Mutating a minibinder against a RelE/ParE family toxin

The target, a type II toxin-antitoxin system RelE/ParE family toxin from Bacteroidota: MALTVEWSEDANESFERILDYLQSQWGLKVVRAFVRKTYEFLDLLVAFPEIGSVENSERQIRGFVLVKQITVFYIRKNDSIVLLNFYDNRQKPTSKRR

The starting design, an 85-residue minibinder: NEEEEEEEEKESIKMKISFLATAIRQWYEGPYEVDLATMKRILTFFEKLVAELDKKHGMSEKERKKYESQFKKLKKIIKEEEEEQ

Here is the predicted structure of the unmutated complex.
């Protein structure tokens, strides 16, 4: 059974903020590369939803370091993977997030 | 064109290999919940990607050693999980 990928509101908003930042700093070529990298990862994630580290065992929130500066957080539902947010690792000084 | 398609295929394979290497590193550094059967599927998939890269695009000796190191890391995790059962 094929899994679908669902983008939560927070995931969409955080992803868009990252793209805006990349465009402002580095231009559209970098934006396109990051978008491609993200979708390549989602293809792999659908095949192996368990590859992320467990960030919250009770809620089964997993994280994956997509690039050095960005971690994507997600959960597995019955027939889907729900992206929770794309976290900018430079902003977190102390505690874990989801 | 054929040259562009070949380079894009190579990049896609390398990205997936890089993601698998990242996953293994994260498992070494933190908690994971992956059953043994899934780990074995991941190893098989990883081996297939590396073989396809080598067959279709070639591989330097440095690259080959890097991928072999990653195989060893994953095999070690799998062995540890087998011993816990």
């Amino acid at each position: 059974m094929a899994l679908t990928v669902e983008w939560s509101e927070d995931a969409n908003e955080s992803f868009e903020r990252i793209l805006d930042y990349l465009q402002s700093q580095w231009g559209l070529k970098v934006v396109r590369a990051f978008v491609r990298k993200t979708y390549e990862f989602l293809d792999l994630l659908v095949a192996f939803p368990e590859i992320g580290s467990v960030e919250n065992s009770e809620r089964q929130i997993r994280g994956f370091v997509l690039v050095k500066q960005i971690t994507v957080f997600y959960i597995r539902k019955n027939d889907s993977i729900v992206l929770l947010n794309f976290y900018d690792n430079r902003q977190k000084p102390t505690s874990k997030r989801r | 064109n054929e040259e562009e398609e070949e380079e894009e295929e190579k990049e896609s394979i390398k990205m997936k290999i890089s993601f698998l290497a990242t996953a293994i590193r994260q498992w070494y550094e933190g908690p994971y919940e992956v059953d043994l059967a899934t780990m074995k599927r991941i190893l098989t998939f990883f081996e297939k990607l590396v073989a396809e890269l080598d067959k279709k695009h070639g591989m330097s000796e440095k690259e080959r050693k890097k991928y072999e190191s990653q195989f060893k890391k994953l095999k070690k995790i799998i062995k540890e999980e087998e011993e816990e059962q």

Let us begin with the site. A target helix presented R36, K37, E40, F41, D43, L44 and A47, a loop added F48, E50 and I51, and strands supplied S53, V54, R62, F64 and V65. The binder faced these with two helices and their connecting loop. Every structure and change in binding here was computed, and none was confirmed by measurement.

We started with F19S+A23V+R41F+I42E. Binder F19 lay against target K37, E40, F41, L44, F64 and L66, A23 grazed the site, and binder R41 and I42 met target F48. The prediction was a large loss for binding. No reliable pose emerged, perhaps because serine and glutamate suited these greasy surfaces poorly.

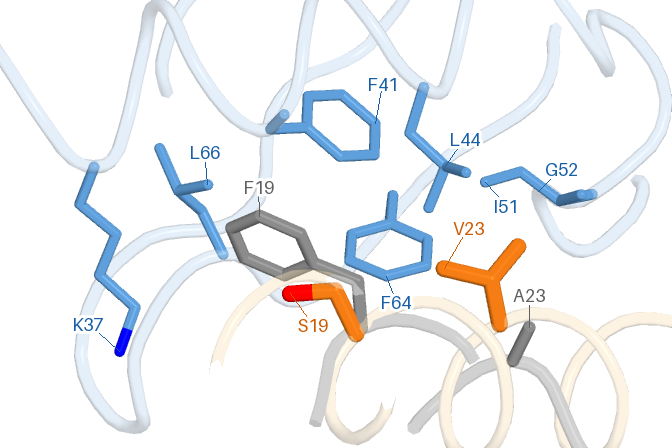
F19S and A23V, laid onto the earlier pose near target F41, L44, I51 and F64, with old side chains gray, new ones orange and target residues blue. In every panel, a dashed line is a polar contact in that particular model; some don't hold up in repeat predictions, and the text doesn't count them.

E8G+F19W+E33D also changed F19, along with binder E8, whose backbone hydrogen-bonded to target R36, and E33, which reached target V54, Q60 and R62. Toward the target, this was modelled as strongly unfavorable. W19 kept most of its neighbors, but binder Q26 lost contacts with target G63 and F64, so the larger ring may have displaced the helix.

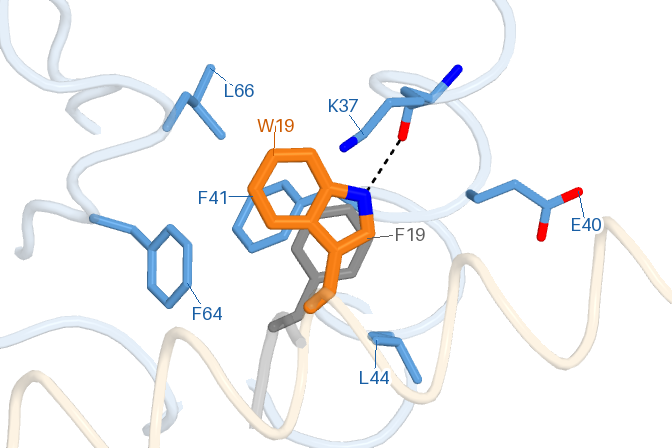
F19W beside target K37, F41, L44 and F64.

In Q26N+F45H+K66E, binder Q26 had hydrogen-bonded to target S53 and the backbone of G63 and V65, F45 had covered target L44 and F48, and binder K66 had no stable contact. With these mutations, engagement was expected to be impaired. N26 made none of those bonds, probably being too short, and H45 lost target L44.

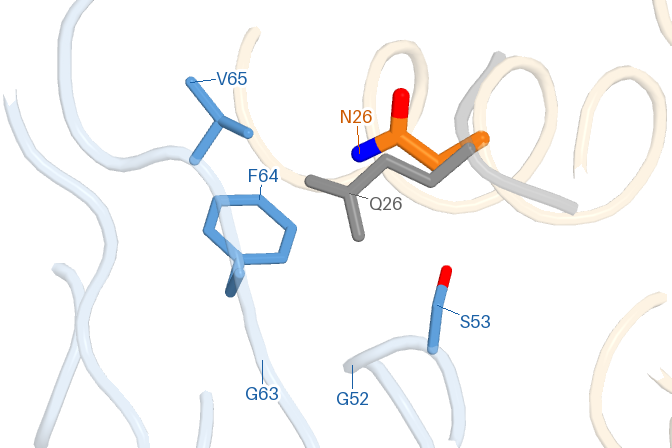
Q26N beside target S53, G63, F64 and V65.

E11Q+S12N+E33H altered binder E11, which brushed target R36, S12, which hydrogen-bonded to target E40, and the loop's E33. For binding, this was predicted to be very harmful. N12 kept its bond, but H33 held nothing and binder P31 lost its backbone bond to target V54, suggesting a loosened loop.

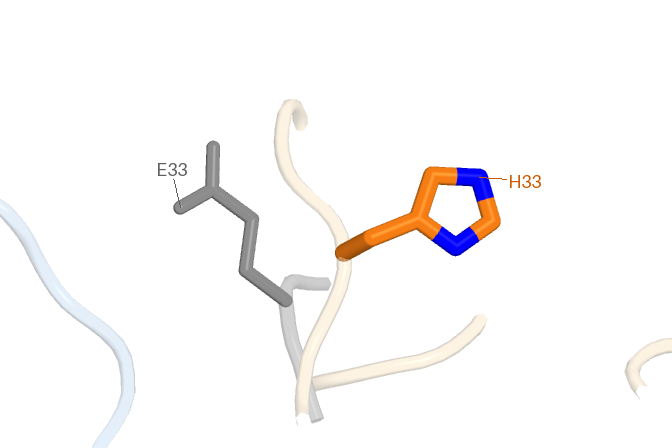
E33H, with the old binder laid onto the new pose and no target residue close enough to draw.

F19W+E33M+R41I revisited binder F19 on the hydrophobic patch, E33 by the target strands, and R41, which hydrogen-bonded to the backbone of target A47. The computed result was a large loss for binding. Without a dependable pose, there were no contacts to explain it.

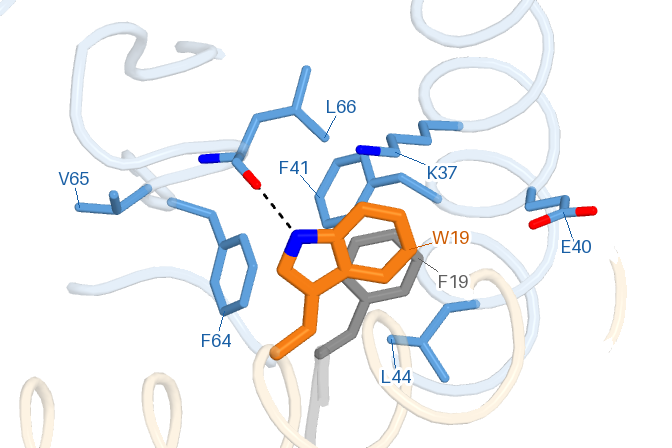
F19W near target F41, L44, F64 and L66.

E11W+M15F+P31A+E33Y replaced binder E11 and M15, both near target R36, and P31 and E33, both touching target V54. It was predicted to be highly unfavorable. F15 added target K37, but W11, A31 and Y33 found no lasting partner, so lost loop contacts may have outweighed that addition.

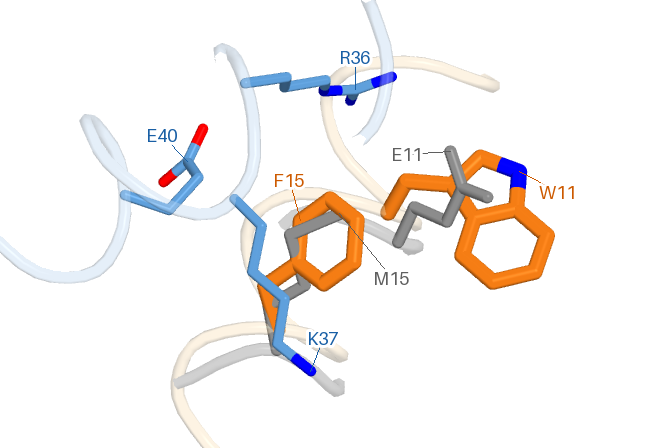
M15F and E11W near target R36, K37 and E40.

Next came E8D+F45W. Binder E8 held target R36 only through its backbone, and F45 rested on target L44 and F48. Engagement was predicted to be enhanced, and this variant replaced the start as the working design. D8 formed a salt bridge with target R36, W45 extended over target A47, and binder K16 gained target D43 and L44. Charge pairing and broader hydrophobic cover could both have helped, despite lost loop contacts with target V54.

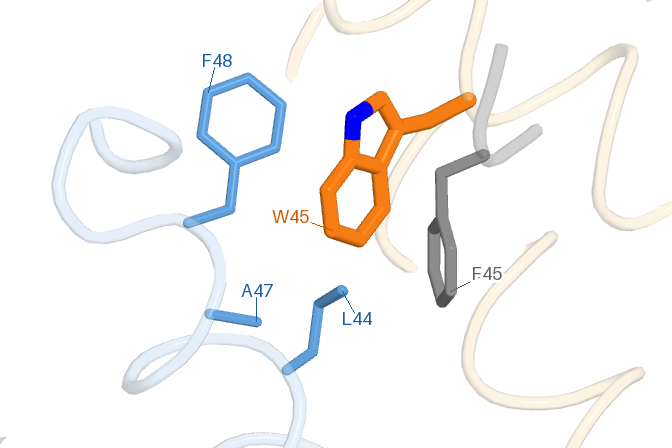
F45W against target L44, A47 and F48.

E33D+D35S changed two binder loop residues that now had no steady partner. For binding, the pair was modelled as harmful. D33 bonded to target S53 and V54, but the pose shifted and binder W27 lost target I51, G52 and S53, possibly a poor exchange.

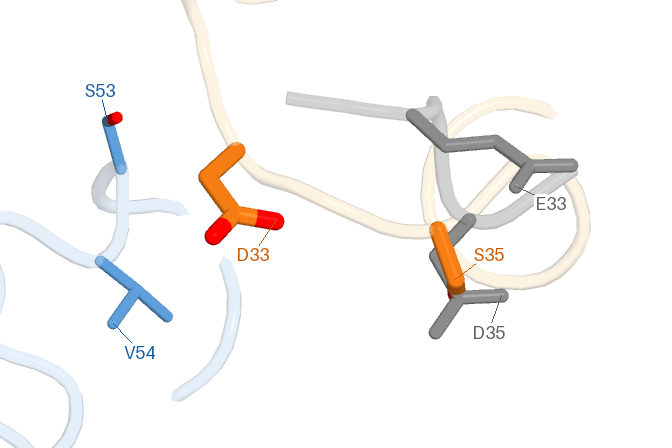
E33D and D35S near target S53 and V54, with the old binder laid onto the new pose.

F19I+Q26N took binder F19 on the hydrophobic patch and Q26, bonded to the target strands. This was a predicted loss for binding. I19 kept the same neighbors, whereas N26 merely leaned on target V65, making the missing hydrogen bonds the likelier cause.

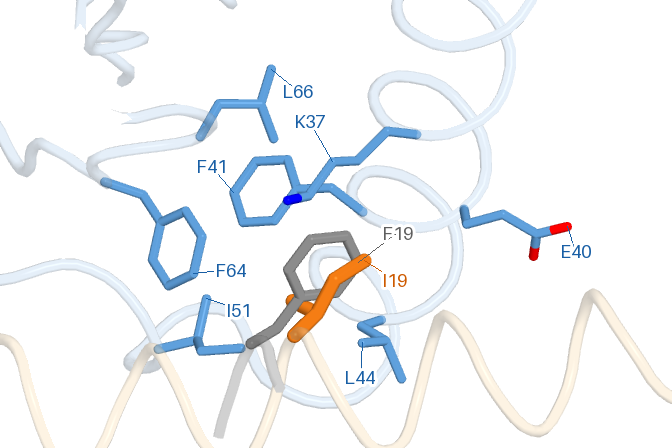
F19I among target K37, E40, F41, L44 and F64.

In E11P+M15R, binder E11 had skimmed target R36, and M15 had lain across target R36 and E40. The pair was computed to be very unfavorable. No convincing pose remained. Proline may have disrupted the helix, and arginine may have been repelled by target R36 and K37.

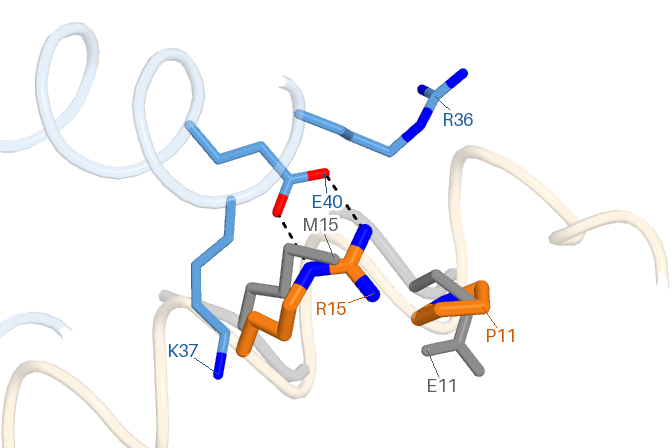
M15R and E11P near target R36, K37 and E40.

T38R+R41L changed two binder residues touching target F48 and E50, with R41 now salt-bridged to the latter. With both in place, engagement was expected to suffer. The bridge disappeared, and binder R38 sat near target R62, where like charges probably repelled.

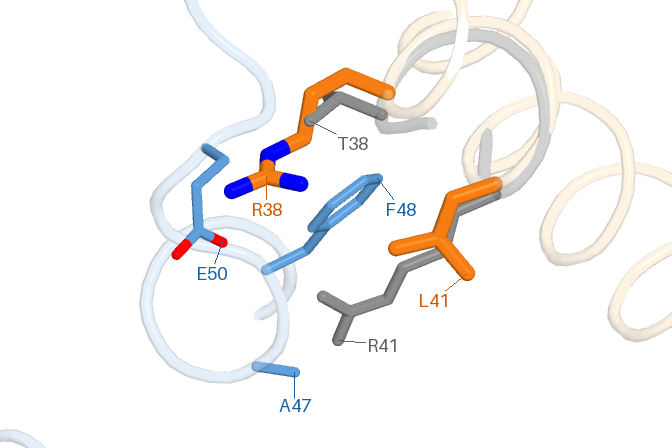
T38R and R41L near target A47, F48 and E50.

D8K+F19V+Q26L+Y32F replaced binder D8, paired with target R36, F19 on the patch, Q26 on the strands, and Y32, against target V54 and E55. For binding, this was predicted to be severely harmful. The binder adopted a different pose, with K8 free, V19 touching only target L44, and F32 over by target V30 and F34. Presumably too many anchors went at once.

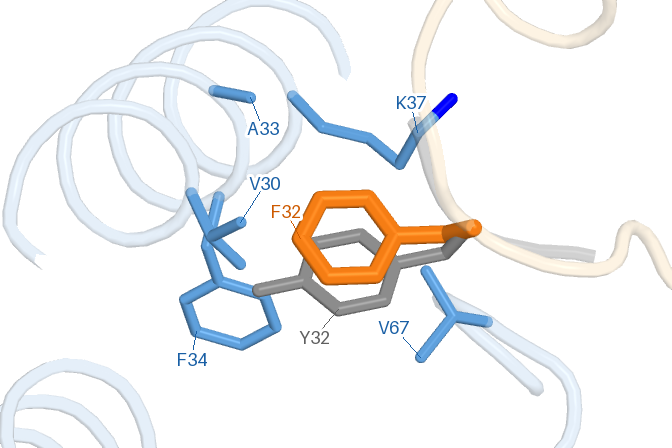
Y32F near target V30, A33, F34, K37 and V67, with the old binder laid onto the new pose.

In G30N+V34T+R41E, binder G30 and V34 had no stable contacts, while R41 met target F48 and bridged to E50. This was a predicted gain for binding, and it became the working design. N30 hydrogen-bonded to the backbone of target V54 and binder E33 regained that residue, perhaps securing the loop. T34 stayed free, and binder E41 still lay on target F48, so the salt bridge appeared dispensable.

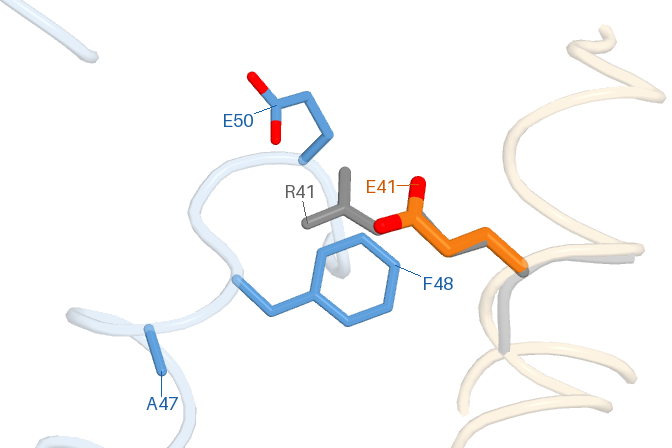
R41E near target A47, F48 and E50.

E29G+I42V altered binder E29, which grazed target K96, and I42, on target F48. It was modelled as strongly unfavorable. V42 kept its contact, but binder K16 lost target L44 and Q26 lost target S53 and G63. Glycine may have loosened the first helix, though the contacts left the size of the loss unexplained.

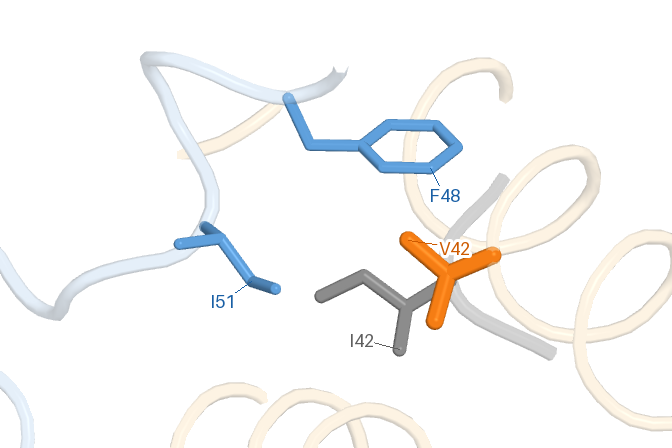
I42V beside target F48 and I51.

In T22Q+Y32W+T38L, binder T22 had touched target F64, T38 had touched target E50, and Y32 had no steady partner. Engagement was predicted to be impaired. Q22 kept its contact, L38 added target F48, and binder Q26 lost some packing with target S53, which offered no clear explanation.

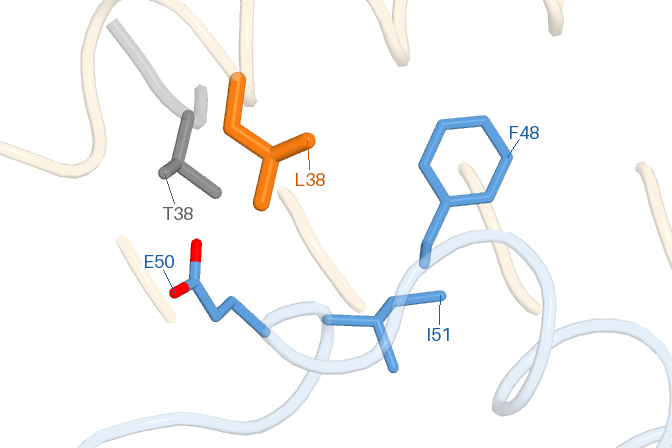
T38L beside target F48, E50 and I51.

S12R+P31V+E33D changed binder S12, bonded to target E40, the uninvolved P31, and E33, then touching target V54 and S57. For binding, the set was computed to be very harmful. R12 salt-bridged to target E40, but D33 held nothing. Loop detachment or arginine's bulk may have been responsible.

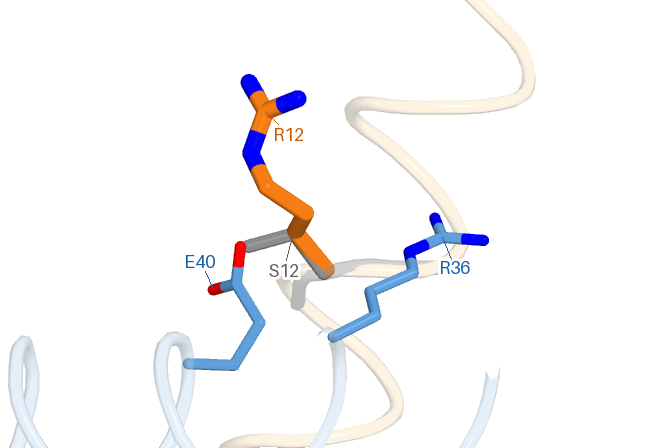
S12R near target R36 and E40.

F19I+E33D+D35S+E52K combined binder F19 on the patch and E33, by target V54 and S57, with D35 and E52, both out of contact. It was a predicted gain for binding and became the working design. The pose shifted, I19 kept its neighbors, and D33 engaged target S53, V54 and R62, while binder W27 let go. Three of these mutations had appeared in losing variants, so context probably mattered, and none could take sole credit.

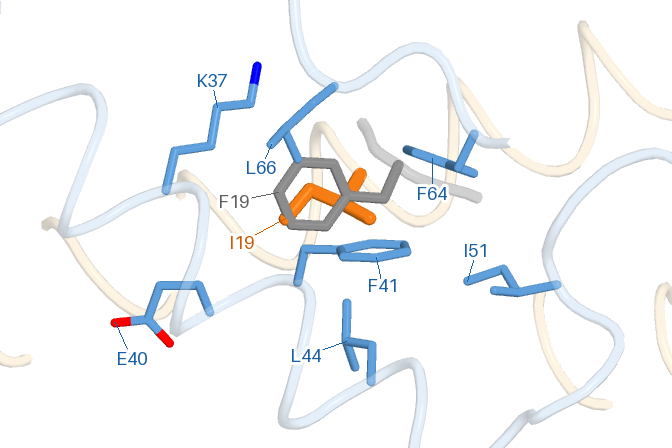
F19I among target K37, E40, F41, L44 and F64.

In D8E+E9D+I19Q+A23L, binder D8 had paired with target R36, E9 had brushed it, I19 had filled the patch, and A23 had nestled against target I51 and F64. The set was predicted to be highly unfavorable. No trustworthy pose resulted, plausibly because glutamine was too polar and leucine too large.

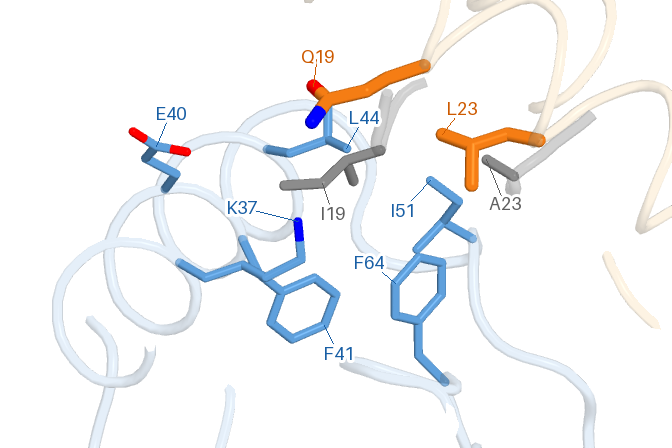
I19Q and A23L near target F41, L44, I51 and F64.

K16L+A23F+T38V replaced binder K16, salt-bridged to target E40 and D43, A23, against target I51 and F64, and T38, scarcely meeting target F48. Engagement was expected to be greatly impaired. F23 kept its neighbors and V38 met target E50, but L16 forfeited both salt bridges, the likeliest cost.

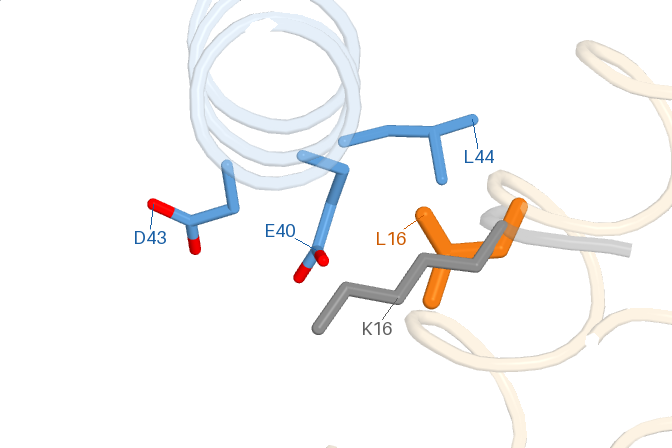
K16L near target E40, D43 and L44.

The best design overall carried E8D+F19I+G30N+E33D+V34T+D35S+R41E+F45W+E52K. It was predicted to bind far better than the start, with a confidently modelled interface.

Its sequence: NEEEEEEDEKESIKMKISILATAIRQWYENPYDTSLATMKEILTWFEKLVAKLDKKHGMSEKERKKYESQFKKLKKIIKEEEEEQ

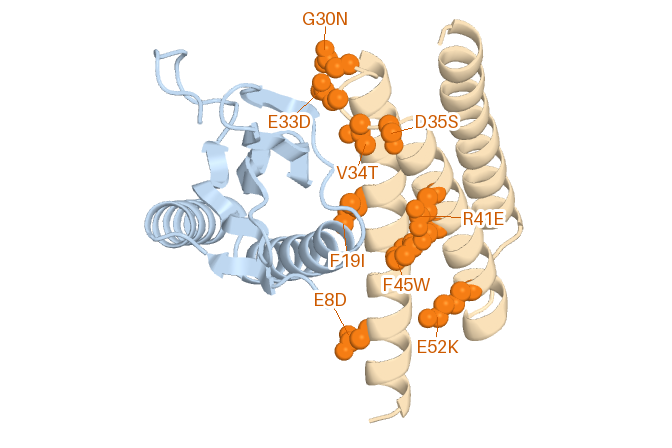
The final complex, with the target pale blue, the binder pale orange and side chains differing from the start as orange spheres.

So what did this target want? Mutations always came in groups, so these preferences are inferences. On the binder's first helix, the predictions favored D8 against target R36, a small polar S12 for target E40, M15 along the target helix, and K16 for target E40 and D43. They favored isoleucine or phenylalanine at binder position 19 over target F41, L44 and F64, a small A23 beside it, and Q26 to reach the target strand's backbone.

In the binder's loop, they favored hydrogen-bonding residues, finally D33 and T34, against target E50, V54 and R62. On the second helix, they favored E41, I42 and a broad aromatic W45 around target F48. They argued against polar residues or tryptophan at binder position 19, larger residues at 23, shortening Q26, losing K16's charge, placing proline or glycine in the first helix, and putting positive charge near target R36 or R62.